# Reading a Binder Interface: HK97 gp10 Family Phage Protein from *Pseudomonas*

Target, HK97 gp10 family phage protein: MSIFNEVMQTHDQAQQALKARRADEAAKKTAEIELFVSKVELGFSAVVIPLFEEFVRDAAAYGFAAKLGEYNRKPDNHYISLRIIPIKGSSFGTDASVDSVFAIKAVIATQKVSYLSYFDQRPGIHNGVTSAEYGWQSLNRDQIEKQLKDFLTRSVKSRV

Binder, starting design and first baseline: GTQIVIYLDDDFADALEIILAINNYVRREARRNRRISLSDVTIRLFEEDGRLSLRISLGPGIDPDRVERIIERQLDPEEREAFRRELRRQ

Backbone model:
Amino acid sequence: MSIFNEVMQTHDQAQQALKARRADEAAKKTAEIELFVSKVELGFSAVVIPLFEEFVRDAAAYGFAAKLGEYNRKPDNHYISLRIIPIKGSSFGTDASVDSVFAIKAVIATQKVSYLSYFDQRPGIHNGVTSAEYGWQSLNRDQIEKQLKDFLTRSVKSRV
Amino acid sequence: GTQIVIYLDDDFADALEIILAINNYVRREARRNRRISLSDVTIRLFEEDGRLSLRISLGPGIDPDRVERIIERQLDPEEREAFRRELRRQ
Repeated sequence: MSIFNEVMQTHDQAQQALKARRADEAAKKTAEIELFVSKVELGFSAVVIPLFEEFVRDAAAYGFAAKLGEYNRKPDNHYISLRIIPIKGSSFGTDASVDSVFAIKAVIATQKVSYLSYFDQRPGIHNGVTSAEYGWQSLNRDQIEKQLKDFLTRSVKSRV
Repeated sequence: GTQIVIYLDDDFADALEIILAINNYVRREARRNRRISLSDVTIRLFEEDGRLSLRISLGPGIDPDRVERIIERQLDPEEREAFRRELRRQ
């Protein structure tokens, strides 16, 4: 084998090894994403939706305006929300600034689940959204109940 | 004051993320300039006929071009073009 052919064989082998490594890394990433999506879908259907339905029913029975949003599955994220007006006898109107909104958004690219709470917009420090971010494992009963309890507590306090 | 209007589909999660991004920007500006506070931004959320809209009022100390760029980064290409169309109407 010539020295030219020897060098080019080594180069070609290194290029093939690089291509194989890149393919393996891409396959592992795809599998991680598929697992995350599977866990999110299960967590939303088995835990989040039933608890959100119960929360909305309980809020409505107490006299709050309450509405459950649809579970949306976009290519980039999955999400669901609920909203209430924590005032007995309330009804939803066009000005949703008075609503309290709780949303869970699973972002596929980051493999994170965001918990977003919105309360009545008052000028200054009350004009905003709070958020927390966790893994898909957070889609469990204890975590969702804790998030809903905190959301309700803050929602009723925002009306004083 | 400057007003900015954003029309969204029925997606509260996207509306909340836009509000969060604007509030985070104003908080950062308030740390650097004592004449700026969160009270210089008012964000109202409306729902009409199954459509959401955000109406954002900016005090004179808030750069509206910076807020518009923050909003654009939260939008996909189609939403971004619609937003730019609305800015031209306002």

The structures and the verdicts on binding below are all computed predictions; no experiment has tested any of them.

## The greasy face of the first helix

What happens when two leucines on the binder's helix 1 change together, as Leu16Val/Leu20Tyr?

The pair is expected to reduce affinity, so the starting design remains the baseline. Leu16 packs against the target's Val101, Leu116, Tyr118 and Val129; Val16 keeps the first three but loses Val129. Tyr20 holds on to Val129 and adds target Thr130 and Ser131. Valine is smaller than leucine and probably fills this nonpolar patch less well, though Tyr20's share cannot be separated.

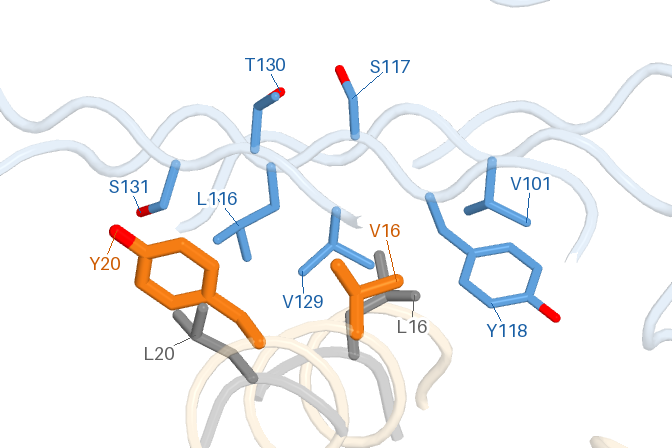
Close-up of Leu16Val/Leu20Tyr, with the old side chains gray, the new ones orange, and target residues including Val101, Leu116, Tyr118 and Val129 blue. Each close-up shows one of several predicted models, with close polar atoms joined by dashes; the description keeps to bonds found in a majority of the models.

Next, consider Asp11Asn/Ala13Glu/Ile62Val: one swap in the loop before helix 1, one at the helix's start, and one in a distant loop. Does the mix help?

It is predicted to be strongly harmful, and none of it is kept. Asp11 forms a salt bridge with target Lys74 and a hydrogen bond to Tyr79; Asn11 only grazes Lys74. Glu13 gains salt bridges to Lys74 and Lys105, but neighboring Asp14 loses its own to both. Residue 62 has no steady target contact in either form. Charge pairing seems to be traded rather than gained, which does not fully explain so large a drop.

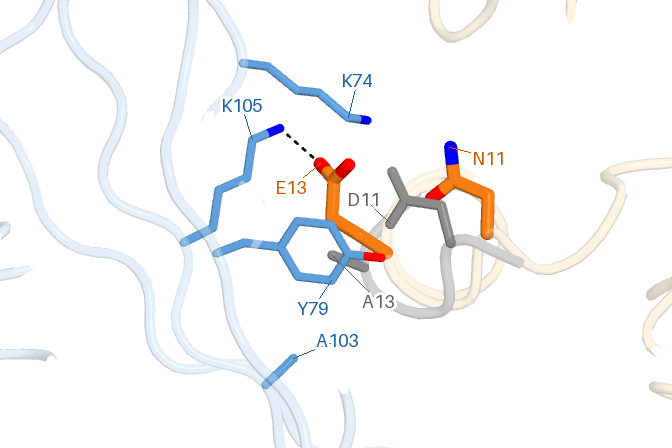
Close-up of Asp11Asn and Ala13Glu beside target residues Lys74, Tyr79, Ala103 and Lys105.

Would an aromatic ring suit position 16, with a smaller partner at 20, as in Leu16Phe/Leu20Val?

This version is expected to be a much weaker binder, and the baseline stands. Phe16 still packs on the target's Val101 and Tyr118 but gives up Leu116 and Val129. Val20 keeps Val129, while unchanged Ile19 loses it. The bulkier, rigid ring may fit the patch poorly, but the two swaps were made together.

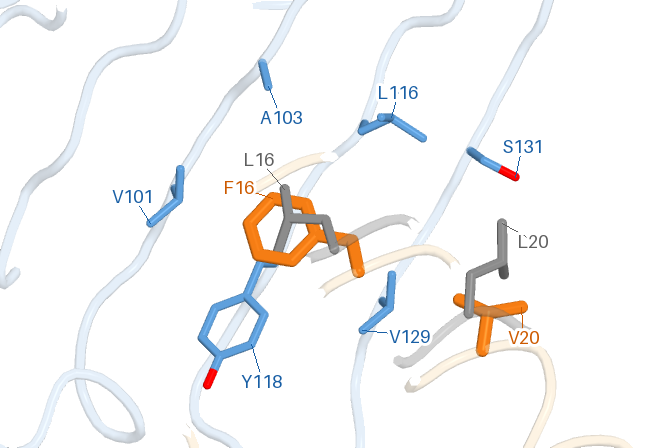
Close-up of Leu16Phe/Leu20Val among target residues Val101, Leu116, Tyr118 and Val129.

## From the helix to the edge strand

How does the design respond to Asp14Tyr/Leu20Phe on helix 1, combined with Arg44Leu on strand 2?

Affinity is expected to fall sharply, so all three are dropped. Asp14 has salt bridges to target Lys74 and Lys105; Tyr14 instead packs on Lys74 and hydrogen-bonds to Asn77. Leu44 exchanges Arg44's salt bridge with Asp95 for packing on Pro123. Phe20 touches Tyr118, Val129 and Thr130, yet Leu16 and Ile19 both lose Val129. Extra bulk at 20 may disturb its neighbors, but no single swap can be blamed.

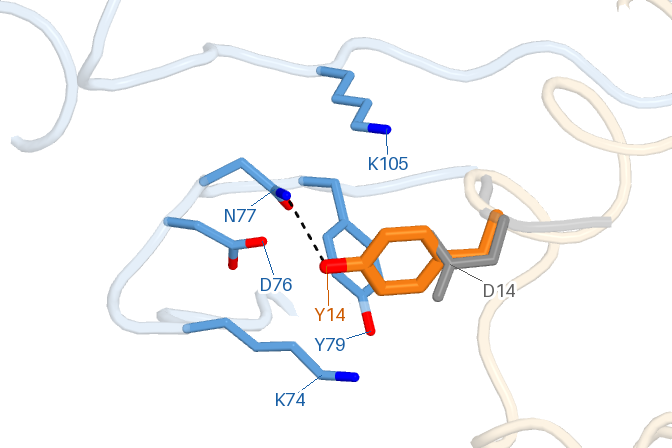
Close-up of Asp14Tyr near target residues Lys74, Asn77, Tyr79 and Lys105.

Can methionine stand in at two helix 1 positions, through Phe12Met/Asn23Met?

The round is predicted to be harmless: no real change, and no new baseline. Like Phe12, Met12 packs on the target's Arg83 and Val101, probably because both side chains are large and nonpolar. Asn23 was only marginally in touch with the target, and Met23 has no steady contact. Leu16 loses Val129, without a visible penalty overall.

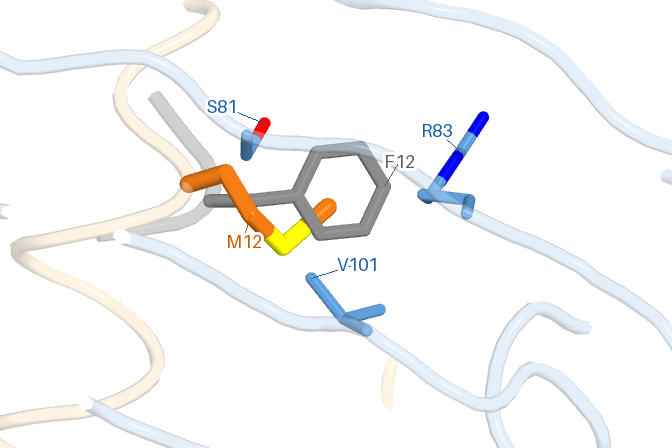
Close-up of Phe12Met beside target residues Ser81, Arg83 and Val101.

What about Ser39Thr in a loop, paired with Phe46Met on strand 2?

Again the prediction is harmless, with the baseline unchanged. Phe46 packs on target Asp95; Met46 does too, and also reaches Thr94. Residue 39 makes no steady contact before or after. Methionine likely preserves enough nonpolar cover here, even though Leu16 again loses Val129.

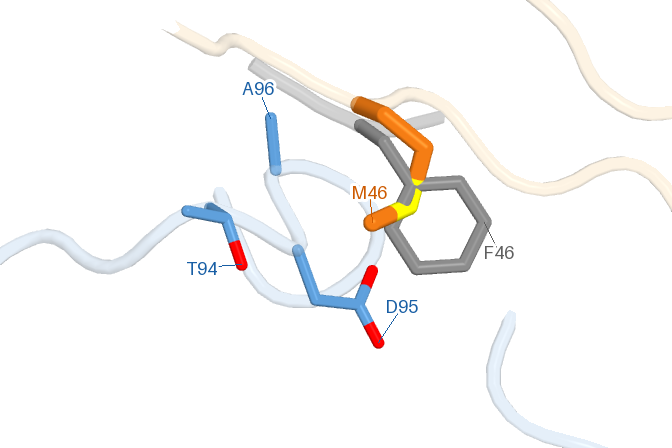
Close-up of Phe46Met near target residues Thr94, Asp95 and Ala96.

Leu45 also sits on strand 2. Is a polar side chain welcome there, as Leu45Gln alone?

It is expected to make a weaker binder, so Leu45 stays. The listed contacts are identical: the strand's backbone still hydrogen-bonds with the target's Ala96 and Ser97, and the side chain still packs on Ala96. The contacts therefore do not explain the loss; perhaps glutamine gives up nonpolar character without gaining a polar partner.

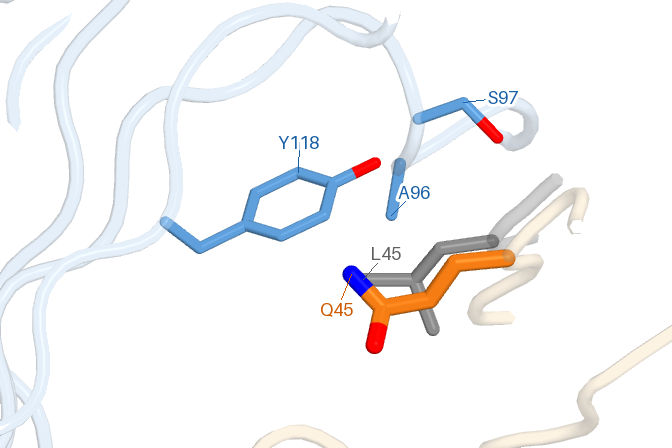
Close-up of Leu45Gln beside target residues Ala96, Ser97 and Tyr118.

Now put charge at both sites, with Phe12Asp on helix 1 and Leu45Arg on strand 2. Better or worse?

The pair is expected to enhance affinity, and both swaps enter the baseline. Asp12 forms a salt bridge with target Arg83 and still packs on Val101. Arg45 keeps the strand's backbone bonds, while its side chain hydrogen-bonds to the backbone of Ala96 and Asp99 and packs on Ala96 and Tyr118. It also lies near the like-charged Arg83, a possible cost that acidic Asp12 may offset. The two effects are not isolated.

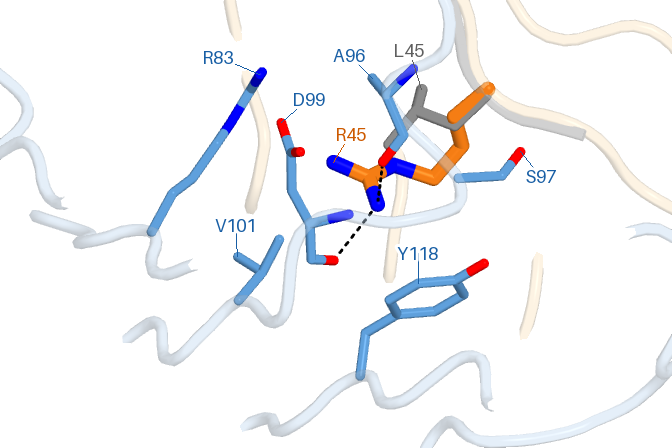
Close-up of Leu45Arg among target residues Arg83, Ala96, Ser97, Asp99 and Tyr118.

## The loop beside the helix, and the strand behind

Asp11Asn returns, this time with Glu68Val on helix 2 and Pro77Ala on helix 3. Does the new setting matter?

This combination is predicted to be helpful, and all three swaps are carried forward. Asn11 loses the salt bridge with target Lys74 but keeps its hydrogen bond to Tyr79 and its packing there. Elsewhere, the binder's Asp76 now pairs with Lys74, and Asp12 hydrogen-bonds to Ser81. Residues 68 and 77 touch nothing steadily. Asp76 may replace the charge lost at 11, but credit cannot be assigned to one swap.

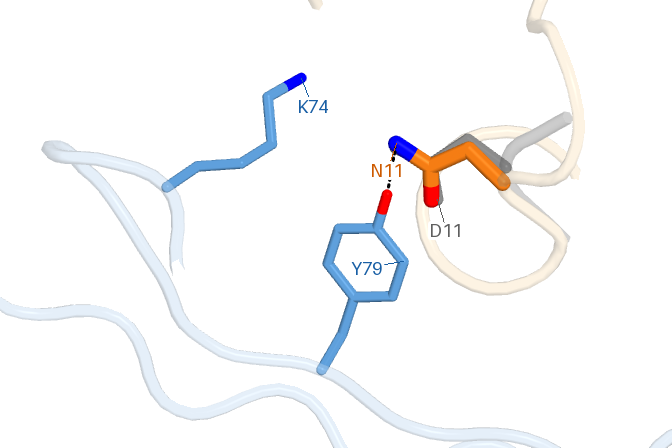
Close-up of Asp11Asn beside target residues Lys74 and Tyr79.

Does removing a positive charge from strand 3, by Arg51Gln, change anything?

It is predicted to be harmless, and Arg51 remains. Neither side chain makes steady contact with the target, which fits the lack of effect.

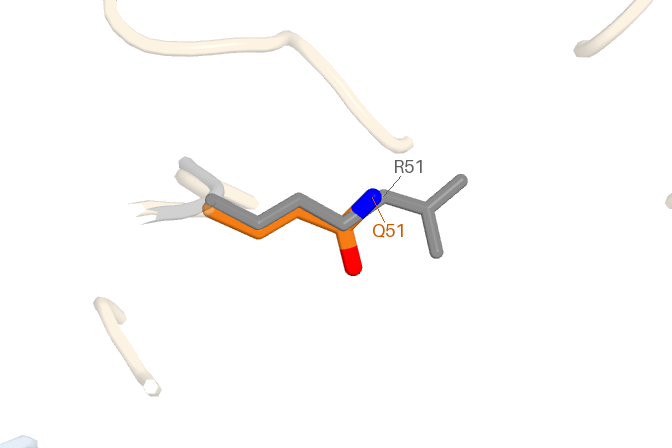
Close-up of Arg51Gln, with no target residue near enough to be drawn.

Asp14 on helix 1 is tested alone as Asp14Ser. Is its charge needed?

Apparently not: predicted affinity is about level, and the baseline keeps Asp14. In this baseline, Asp14 forms a salt bridge with target Lys105, whereas Ser14 hardly reaches it. The binder's Glu17 also pairs with Lys105, which may make Asp14's charge dispensable.

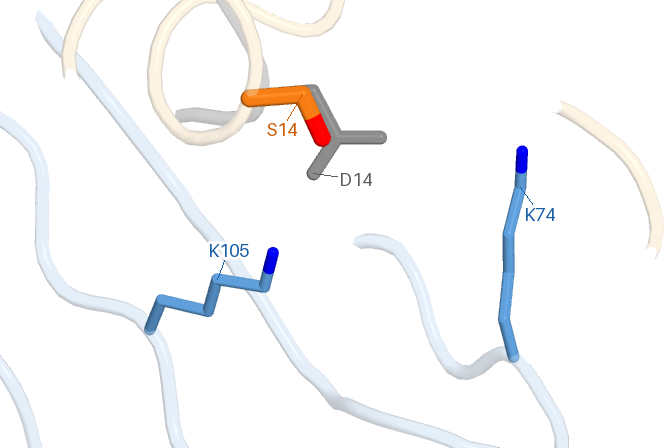
Close-up of Asp14Ser near target residues Lys74 and Lys105.

Can a strand 3 residue away from the target matter? Try Leu54Met.

It is expected to give a stronger binder, and Met54 joins the baseline. Neither form touches the target steadily, but contacts shift elsewhere. Asp10 gains hydrogen bonds to target Asn72 and Tyr79; Asn11 loses its hydrogen bond to Tyr79, Ala13 its packing there, and Glu17 its packing on Lys105. As the only swap, Leu54Met earns the credit, but how it acts is not clear from these contacts.

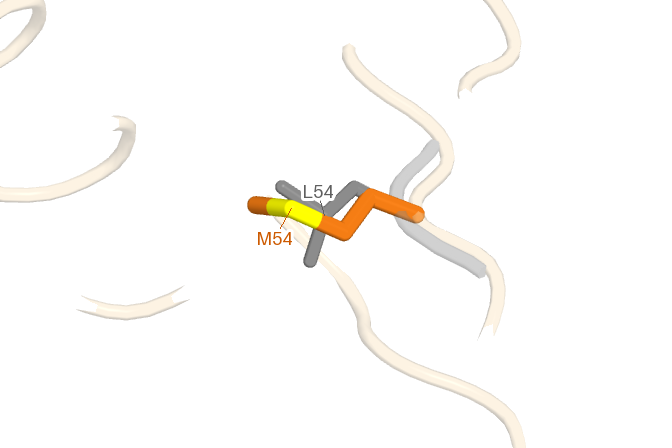
Close-up of Leu54Met, with no target residue near enough to be drawn.

## Helix and loop revisited

What if the greasy helix positions become acidic and small, as Leu16Glu/Leu20Ala?

The change is predicted to be severely harmful, and it is rejected. Leu16 packs on target Val101, Leu116, Ser117, Tyr118 and Val129, and Leu20 on Val129. For the variant, the model gives no trustworthy placement, so its new contacts cannot be read. A charged side chain facing a mostly nonpolar patch is a likely problem, although Ala20 also removes bulk.

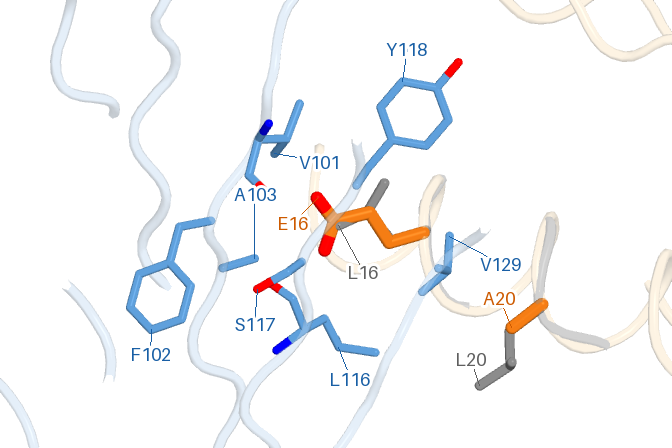
Close-up of Leu16Glu/Leu20Ala, laid onto the earlier design's pose, with target residues including Val101, Leu116, Tyr118 and Val129.

Could a large aromatic at loop position 11, Asn11Trp, grip the target better?

It is expected to reduce affinity greatly, so Asn11 stays. Asn11 packs on target Tyr79; Trp11 leaves it and packs on Arg83. Ala13 regains Tyr79, and Arg44 pairs with Asp95, yet these gains do not rescue the prediction. Tryptophan is probably too bulky for this spot.

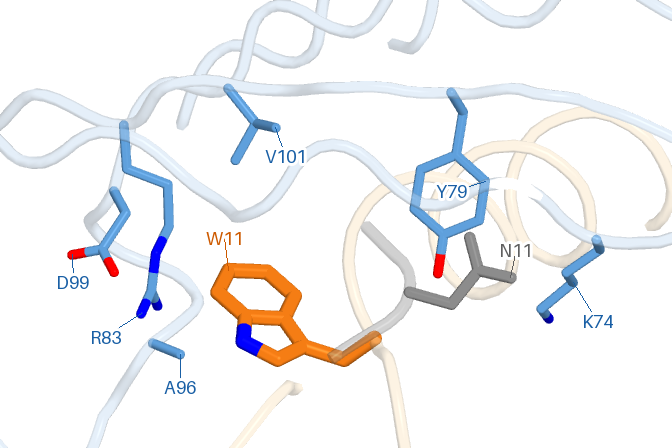
Close-up of Asn11Trp near target residues Lys74, Tyr79, Arg83 and Val101.

Finally, what does restoring the acid do when strand 3 also gains a ring, in Asn11Asp/Leu52Phe?

The double swap is predicted to be very harmful, and the baseline holds. Asp11 recovers its salt bridge with target Lys74 and hydrogen bond to Tyr79; Asp14 also pairs with Lys74, and Arg44 with Asp95. Against that, Asp10 loses Asn72 and the binder's Asp76 loses Lys74. Phe52, like Leu52, is barely in reach of Arg83. These contacts do not explain the size of the drop, or which swap causes it.

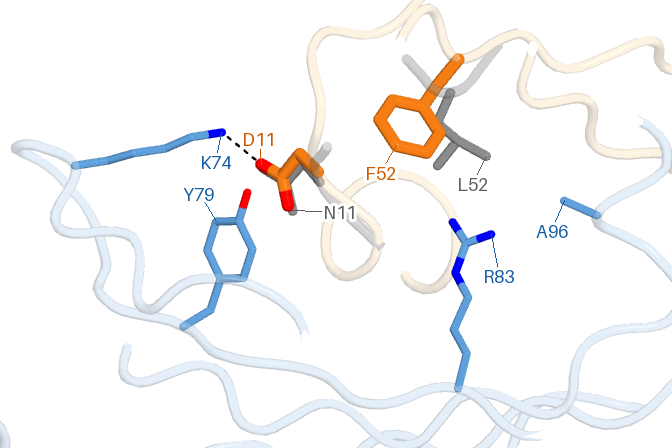
Close-up of Asn11Asp/Leu52Phe beside target residues Lys74, Tyr79, Arg83 and Ala96.

## The whole interface

The best design is the baseline set by Leu54Met, which also carries Asp11Asn, Phe12Asp, Leu45Arg, Glu68Val and Pro77Ala. It is expected to be a far stronger binder than the starting design.

Final binder: GTQIVIYLDDNDADALEIILAINNYVRREARRNRRISLSDVTIRRFEEDGRLSMRISLGPGIDPDRVVRIIERQLDAEEREAFRRELRRQ

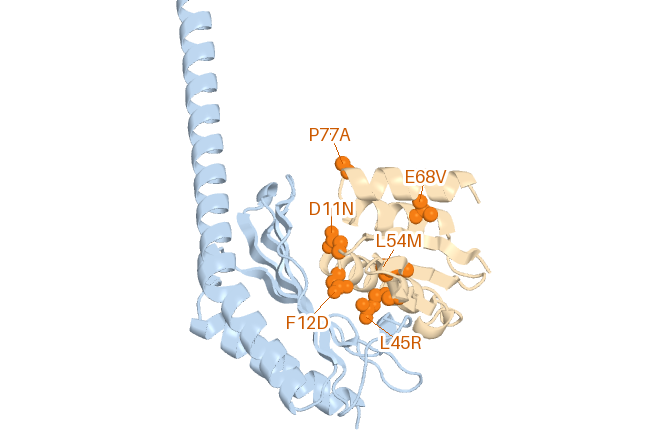
The whole final complex, target pale blue and binder pale orange, with side chains that differ from the start as orange spheres.

So what does this target want? The predictions favor a nonpolar helix face against Val101, Leu116, Tyr118 and Val129. Leucine at 16 outlasts valine, phenylalanine and glutamate, and leucine at 20 outlasts every replacement, though those two positions always changed together. Near Arg83, an acid at 12 looks good and methionine acceptable; at 45, arginine looks good and glutamine poor. Asp12 and Arg45 arrived together, so their separate worth is uncertain.

At 11, asparagine works in the final setting, but its first appearance, in other company, fared badly. Tryptophan there is best avoided. Acids at 17 and 47 face target Lys105, Lys67 and Arg83, a sensible charge match that was never tested by a swap. Position 14 tolerates serine, and 46 tolerates methionine. Leu54Met is a reminder that residues away from the contact surface can matter too.